The target was a methylamine utilisation protein MauE domain-containing protein.

Target sequence: MTPSPLTRDVRALSGIFAISGALHLLKPEVYEPIMPSAVPAPRQVIWASGVAEILCAGGLLHPRTRRASGWASAALLLAVYPANVKMAADVRDSRRTGLKAAAFARLPLQLPMIRTALRAARG

Starting minibinder sequence: SMEEFMKFIIEVLKEFVKGVDIDDPKLKELIKKMEEAKEEFEKTGDEELPEEFMKLVVKFLGYLFKKLLEEENQ

Predicted complex (target, then binder):
Amino acid sequence: MTPSPLTRDVRALSGIFAISGALHLLKPEVYEPIMPSAVPAPRQVIWASGVAEILCAGGLLHPRTRRASGWASAALLLAVYPANVKMAADVRDSRRTGLKAAAFARLPLQLPMIRTALRAARG
Amino acid sequence: SMEEFMKFIIEVLKEFVKGVDIDDPKLKELIKKMEEAKEEFEKTGDEELPEEFMKLVVKFLGYLFKKLLEEENQ
């Protein structure tokens, strides 16, 4: 079975996931206030998603795991999309320019990121 | 629960390492330390142990990512 190729967009997705995952693990307090109220144990969910994102980032870089990580990345992006929409809404009037820029840049990138993840999954 | 979370994280990290076929003593040591922190939390309920566990997870992931990048650059 031939591994799917490591293209530039797959490398970019890996980098985005690594950065986002590190933030989830190192700064969960940034994410806790914006978690939907229906989510139980929000810190544990933030930690778990951070681990998942970093593992997907690494798996996309490794030929043996790239296909599986592509599927996992697509599932993760779909699962977190509502929280990302809420975060952008919550910070749209924020004076914290870096946080606002990241939130709004992330939203239009979600669909290309899902498409990239699915391409890595299918080869 | 926190105990189930710790168990889940350890299992996921172990399966990932198996999947990428890396046999490294530091990764094994960090997993052992994570298991020890989980067991101590199960015995004591010390609320600092989940934070200690997560510090070990961060170390593990950082080292793992470094190893993955080194293999791709060879």
């Amino acid at each position: 079975m031939t591994p799917s190729p490591l293209t530039r967009d797959v490398r970019a997705l890996s980098g985005i996931f690594a950065i986002s995952g590190a933030l989830h693990l190192l700064k969960p307090e940034v994410y806790e206030p914006i978690m939907p109220s229906a989510v139980p144990a929000p810190r544990q969910v933030i930690w778990a998603s951070g681990v998942a994102e970093i593992l997907c980032a690494g798996g996309l870089l490794h030929p043996r795991t790239r296909r599986a990580s592509g599927w996992a990345s697509a599932a993760l992006l779909l699962a977190v999309y509502p929280a990302n929409v809420k975060m952008a809404a919550d910070v749209r009037d924020s004076r914290r320019t870096g946080l606002k820029a990241a939130a709004f840049a992330r939203l239009p990138l979600q669909l290309p990121m899902i498409r990239t993840a699915l391409r890595a999954a299918r080869g | 629960s926190m105990e189930e979370f710790m168990k889940f994280i350890i299992e996921v990290l172990k399966e990932f390492v198996k999947g990428v076929d890396i046999d490294d003593p530091k990764l094994k040591e960090l997993i052992k330390k994570m298991e020890e922190a989980k067991e101590e939390f199960e015995k004591t309920g010390d609320e600092e142990l989940p934070e200690e566990f997560m510090k070990l997870v961060v170390k593990f992931l950082g080292y793992l990512f470094k190893k993955l990048l080194e293999e791709e650059n060879q």

Every structure, and every verdict on whether a change helped, hurt or preserved binding, was computed rather than measured.

The first design put isoleucine in place of the binder's Phe16, which rested against target Leu55 and Gly59, and aspartate in place of Leu64, which grazed that same leucine. It was predicted to bind far worse, and the model found no reliable placement. Losing a broad ring, bringing charge to a nonpolar patch, or both could have been responsible.

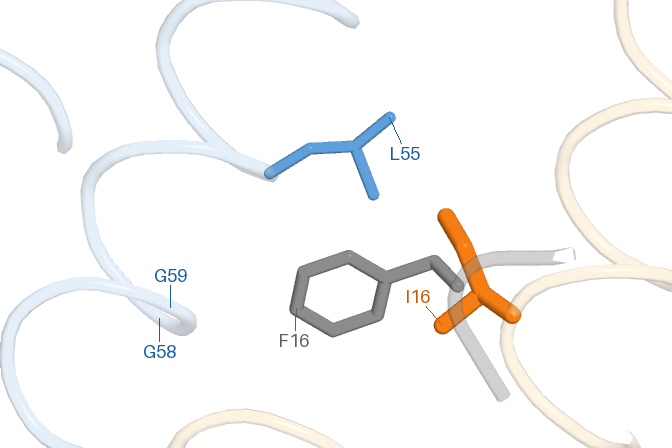
Isoleucine (orange) in place of Phe16 (gray), with target Leu55, Gly58 and Gly59 in blue. Throughout, dashed lines are the polar contacts of just the one model drawn; the discussion ignores those that don't recur across predictions.

Again from the starting sequence came tyrosine in place of Phe65, whose ring lay against target Ala18, Ala57, Gly58 and Leu61. The calculation favored it, and it became the working design. Tyrosine kept that packing and added a hydrogen bond to target Ser14, the likely source of the gain. Elsewhere, binder Glu72 gained a salt bridge and binder Asp21 lost one.

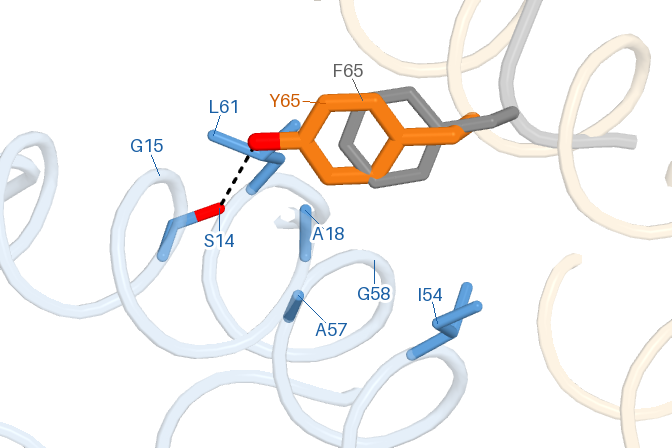
Tyrosine in place of Phe65, with target Ser14, Ala18, Ala57, Gly58 and Leu61.

Next came glycine in place of Met2, tryptophan in place of Phe5, arginine in place of Phe16 and lysine in place of Glu51. Met2 and Phe5 had touched target Gln44 and Trp47, Phe16 had covered target Leu55, Gly58 and Gly59, and Glu51 had paired with target Arg43. This combination was strongly disfavored and could not be placed with confidence. Positive charge on a nonpolar patch or beside an arginine may have contributed.

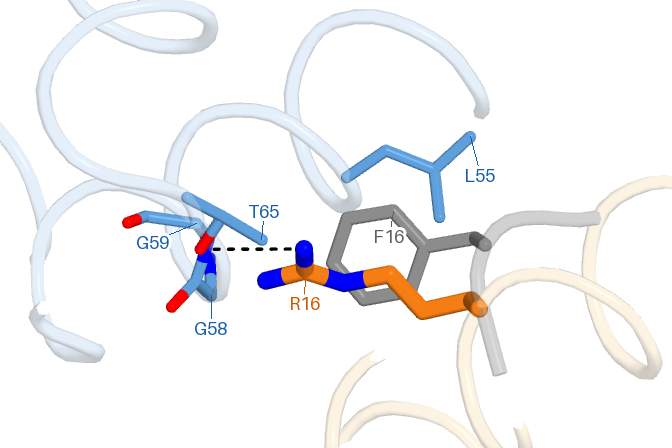
Arginine in place of Phe16, with target Leu55, Gly58, Gly59 and Thr65.

Alanine in place of Glu3 changed a binder residue with no lasting target contact. Predicted binding was about the same, and the substitution was not kept. Alanine also stayed clear of the target, probably explaining the indifference, although binder Asp21 regained its salt bridge to target Arg64.

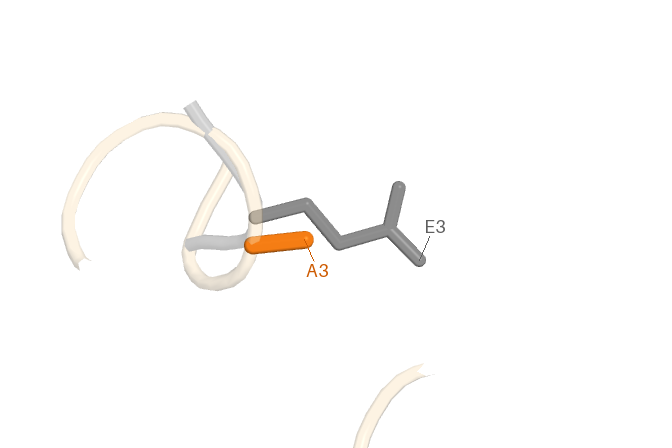
Alanine in place of Glu3, with no target residue near enough to draw.

Another design combined phenylalanine in place of Ile9, glutamine in place of Leu68, isoleucine in place of Leu69 and aspartate in place of Glu72. Ile9 had touched target Val51, both leucines target Leu61, and Glu72 target Leu6 and Arg66. By the model it was far less likely to bind, and no dependable complex emerged. Crowding at position 9 or polarity at 68 were possible causes.

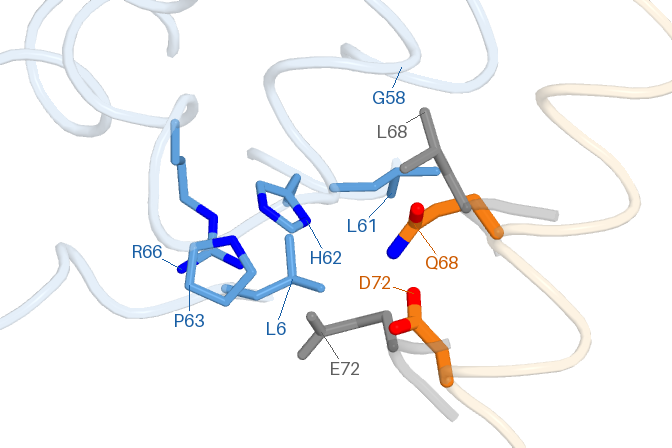
Aspartate in place of Glu72 and glutamine in place of Leu68, overlaid on the earlier pose near target Leu6, Leu61, His62 and Arg66.

Then came asparagine in place of Phe16, valine in place of Met54, phenylalanine in place of Tyr65 and aspartate in place of Asn73. The old residues had met, respectively, the target's Leu55, Trp47, Ser14 and, faintly, Arg11. The result was expected to be a much weaker binder, with an uncertain position. Removing the hydroxyl at 65 while shrinking two hydrophobic side chains probably stripped away too much.

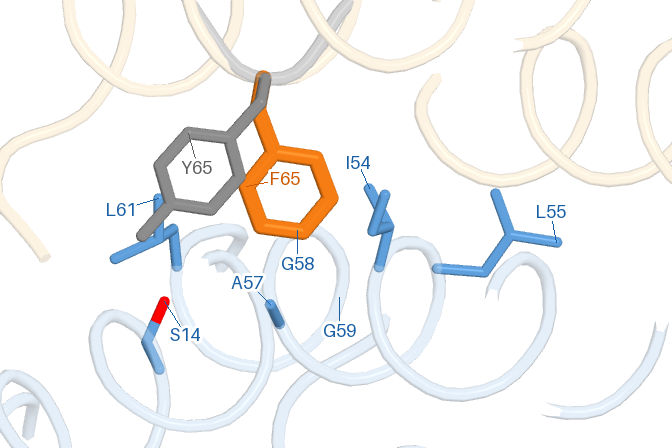
Phenylalanine in place of Tyr65, overlaid on the earlier pose near target Ser14, Ala57, Gly58 and Leu61.

Lysine in place of Phe5 and valine in place of Phe16 changed one ring lying against target Gln44, Trp47 and Ala48 and another over target Leu55, Gly58 and Gly59. The pair was computed to be highly unfavorable, with no trustworthy arrangement. The binder's first helix had plausibly lost its aromatic footholds.

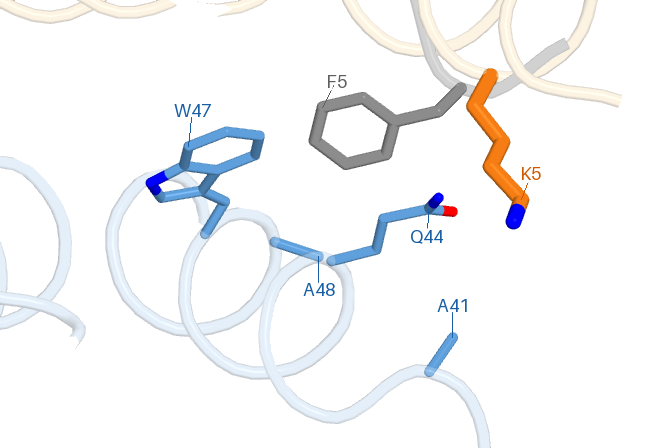
Lysine in place of Phe5, overlaid on the earlier pose near target Gln44, Trp47 and Ala48.

The following design had valine in place of Leu68, which touched target Gly58, Leu61 and His62, and glycine in place of Glu72, which touched target Leu6 and paired with target Arg66. It was predicted to bind worse. Valine fell short of target Leu61, and glycine gave up both of the glutamate's contacts. Shorter reach or a floppier helix end may have been the cost.

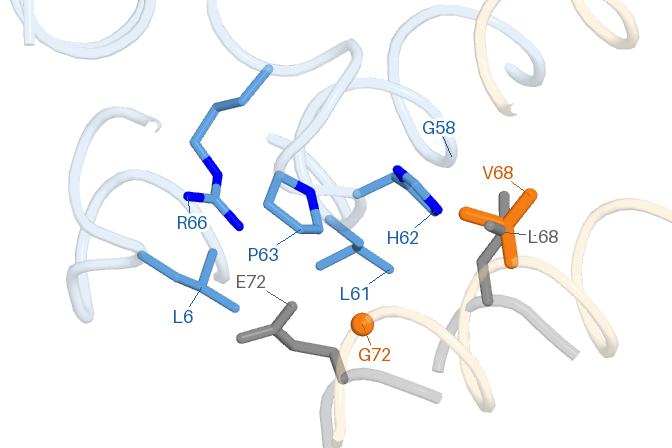
Valine in place of Leu68 and glycine in place of Glu72, with target Leu6, Gly58, Leu61, His62 and Arg66.

Tryptophan in place of Met54, a neighbor of target Trp47, came with glutamine in place of the binder's Leu61, which nestled among target Val51, Ile54 and Leu55. The calculation heavily disfavored this design and could not settle its position. An amide would suit that hydrophobic cluster poorly, though the tryptophan's bulk may also have mattered.

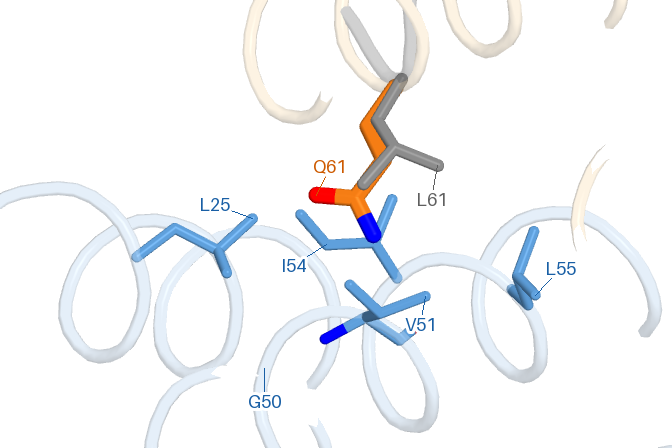
Glutamine in place of binder Leu61, overlaid on the earlier pose near target Val51, Ile54 and Leu55.

Leucine in place of Ile9, which touched target Val51, was paired with threonine in place of Val58, which leaned on target Leu25 and Leu26. This was expected to be a stronger binder, and both substitutions joined Tyr65 in the working design. Leu9 kept the same partner, while Thr58 only brushed the two target leucines. These contacts did not explain the gain.

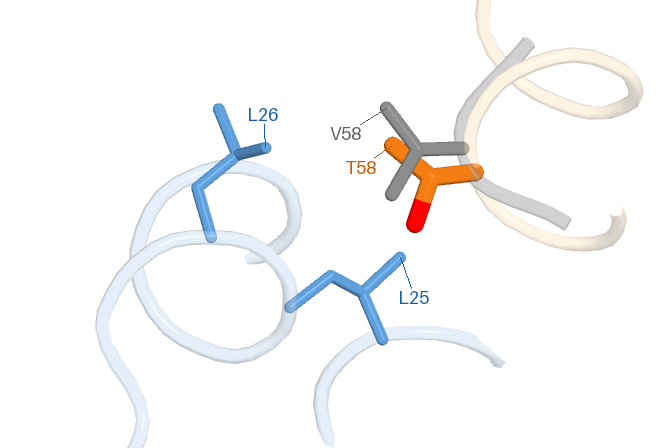
Threonine in place of Val58, with target Leu25 and Leu26.

Tyrosine in place of Phe5 added a hydroxyl to the ring beside target Gln44, Trp47 and Ala48. The design was predicted to bind far worse. Tyrosine formed hydrogen bonds to the target backbone at Gln44 and Ala48, but of the old packing kept only that with Ala48. The new bonds apparently could not repay the loss of contact with the tryptophan.

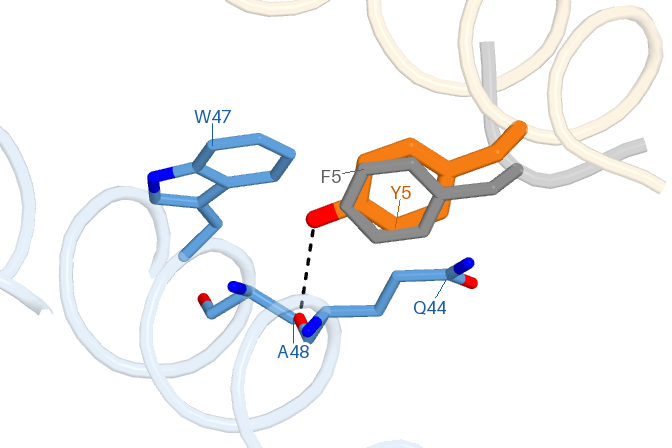
Tyrosine in place of Phe5, with target Gln44, Trp47 and Ala48.

Next were aspartate in place of Leu13, which pressed against target Leu55, and glutamate in place of Asn73, which skimmed target Arg11. Binding became much less likely, by the model, and no placement was convincing. The likelier culprit was Asp13, since burying a carboxylate against leucine is costly.

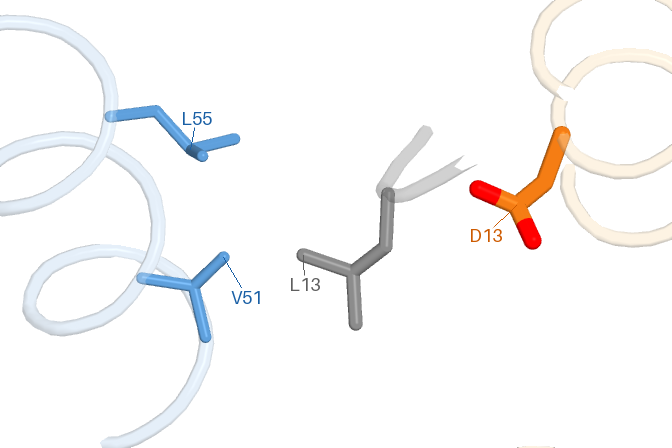
Aspartate in place of Leu13, overlaid on the earlier pose near target Val51 and Leu55.

Proline in place of Val12 and valine in place of Pro50 altered residues in glancing contact with target Leu55 and Trp47, respectively. The pair was computed to be favorable and was carried forward. Pro12 stayed peripheral, Val50 settled against target Trp47, and binder Leu9 reached target Ala48, while binder Glu51 let go of target Arg43 and Trp47. The added packing may have outweighed the lost salt bridge, but neither substitution was tested alone.

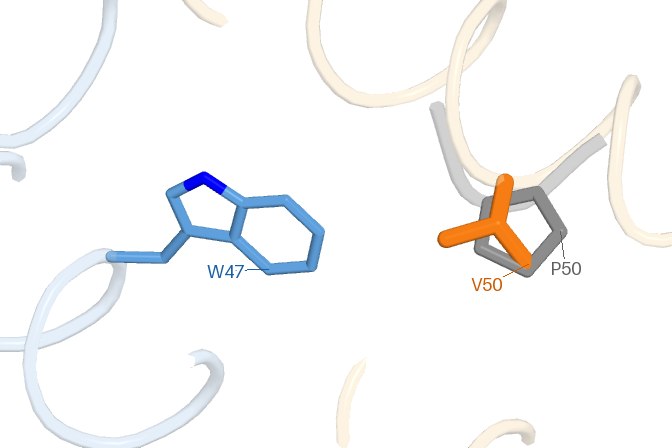
Valine in place of Pro50, with target Trp47.

Threonine in place of Leu68 changed a side chain then resting on target Gly58 and His62. The calculation disfavored it. Threonine touched target Gly58 and Leu61 but missed His62, suggesting that a longer nonpolar side chain fitted better.

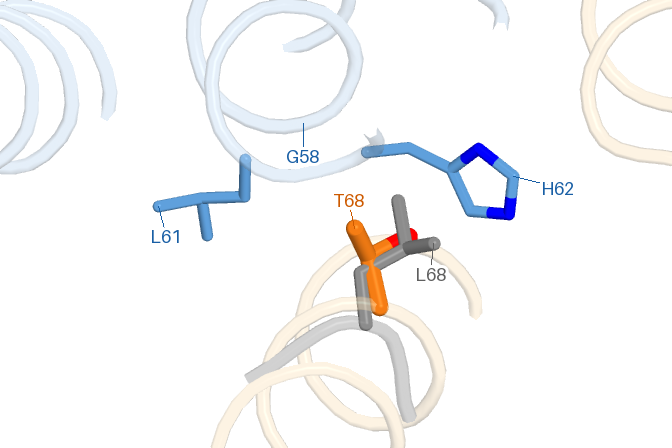
Threonine in place of Leu68, with target Gly58, Leu61 and His62.

Methionine in place of Phe5, which lay against target Gln44 and Trp47, came with alanine in place of Leu64, at the fringe of target Leu55. A much weaker binder was expected. Methionine kept both partners, but alanine made no stable contact, and binder Phe16 lost target Gly59. A flexible chain may have replaced the ring poorly, or Leu64 may have braced its neighbors.

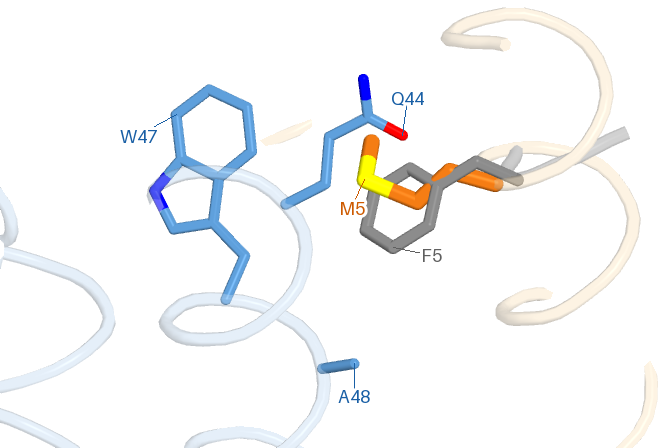
Methionine in place of Phe5, with target Gln44, Trp47 and Ala48.

Another design carried isoleucine in place of Gly19, glycine in place of Asp21, glutamate in place of Lys66 and alanine in place of Glu72. Gly19 and Asp21 had grazed target Arg64, Lys66 had no regular partner, and Glu72 had touched target Leu6 and paired with target Arg11. It was predicted to bind better and became the working design. Binder Ile19 and Val20 made backbone hydrogen bonds to target Arg64, and Ile19 also rested on target Thr65. Target Arg11 formed hydrogen bonds with binder Asn73 and the Ala72 backbone. Securing both helix ends probably helped, though no single substitution could be credited.

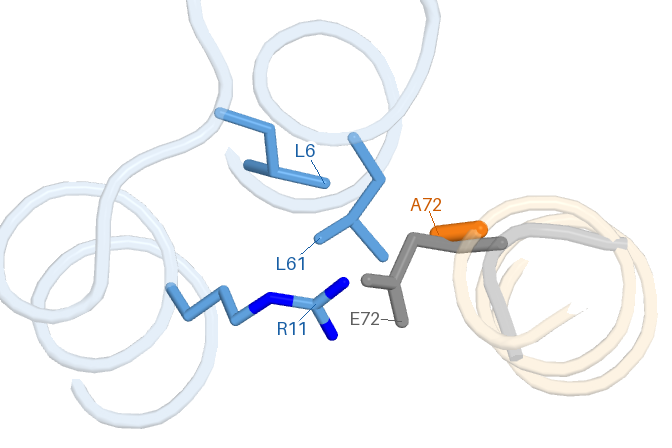
Alanine in place of Glu72, with target Leu6, Arg11 and Leu61.

Then came serine in place of Phe5, tyrosine in place of Ile19, leucine in place of Glu51 and aspartate in place of Asn73. Phe5 had touched target Gln44 and Trp47, Ile19 target Arg64 and Thr65, and Asn73 target Arg11, while Glu51 was unengaged. The set was computed to be unfavorable. Ser5 lost the tryptophan, Tyr19 added packing against target Arg64, Leu51 stayed free, and Asp73 formed a salt bridge with target Arg11. Losing the ring at 5 plausibly outweighed those additions.

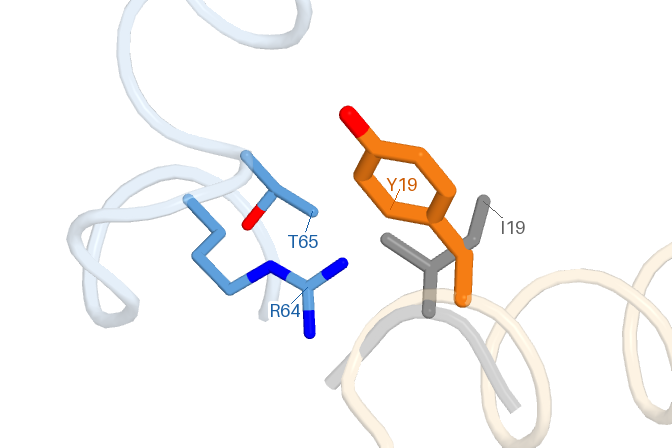
Tyrosine in place of Ile19, with target Arg64 and Thr65.

The best design overall therefore carried Leu9, Pro12, Ile19, Gly21, Val50, Thr58, Tyr65, Glu66 and Ala72, and was predicted to bind far better than the start, in a confidently modelled complex.

Final sequence: SMEEFMKFLIEPLKEFVKIVGIDDPKLKELIKKMEEAKEEFEKTGDEELVEEFMKLVTKFLGYLYEKLLEEANQ

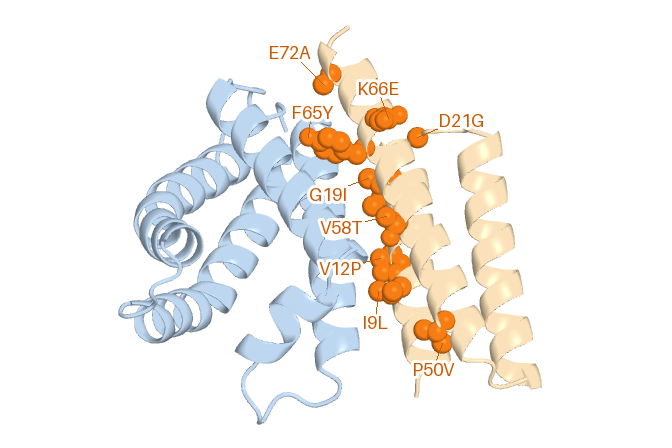
The final complex, with the target pale blue, the binder pale orange and the substituted side chains as orange spheres.

The predictions favored a hydrophobic binder face along the target's stretch from Trp47 to Leu61. On the binder, that meant phenylalanine at 5 and probably at 16, which was never changed alone, leucines at 9, 13, 61 and 68, and nonpolar Val50 and Met54 against target Trp47. Polar contacts were favored where they supplemented this packing, most clearly from Tyr65 to target Ser14, and apparently from the helix ends to target Arg64 and Arg11. Individual salt bridges seemed dispensable. What the predictions argued against was shortening Leu68, putting charges or amides into the hydrophobic center, and trading the packing of Phe5 for hydrogen bonds.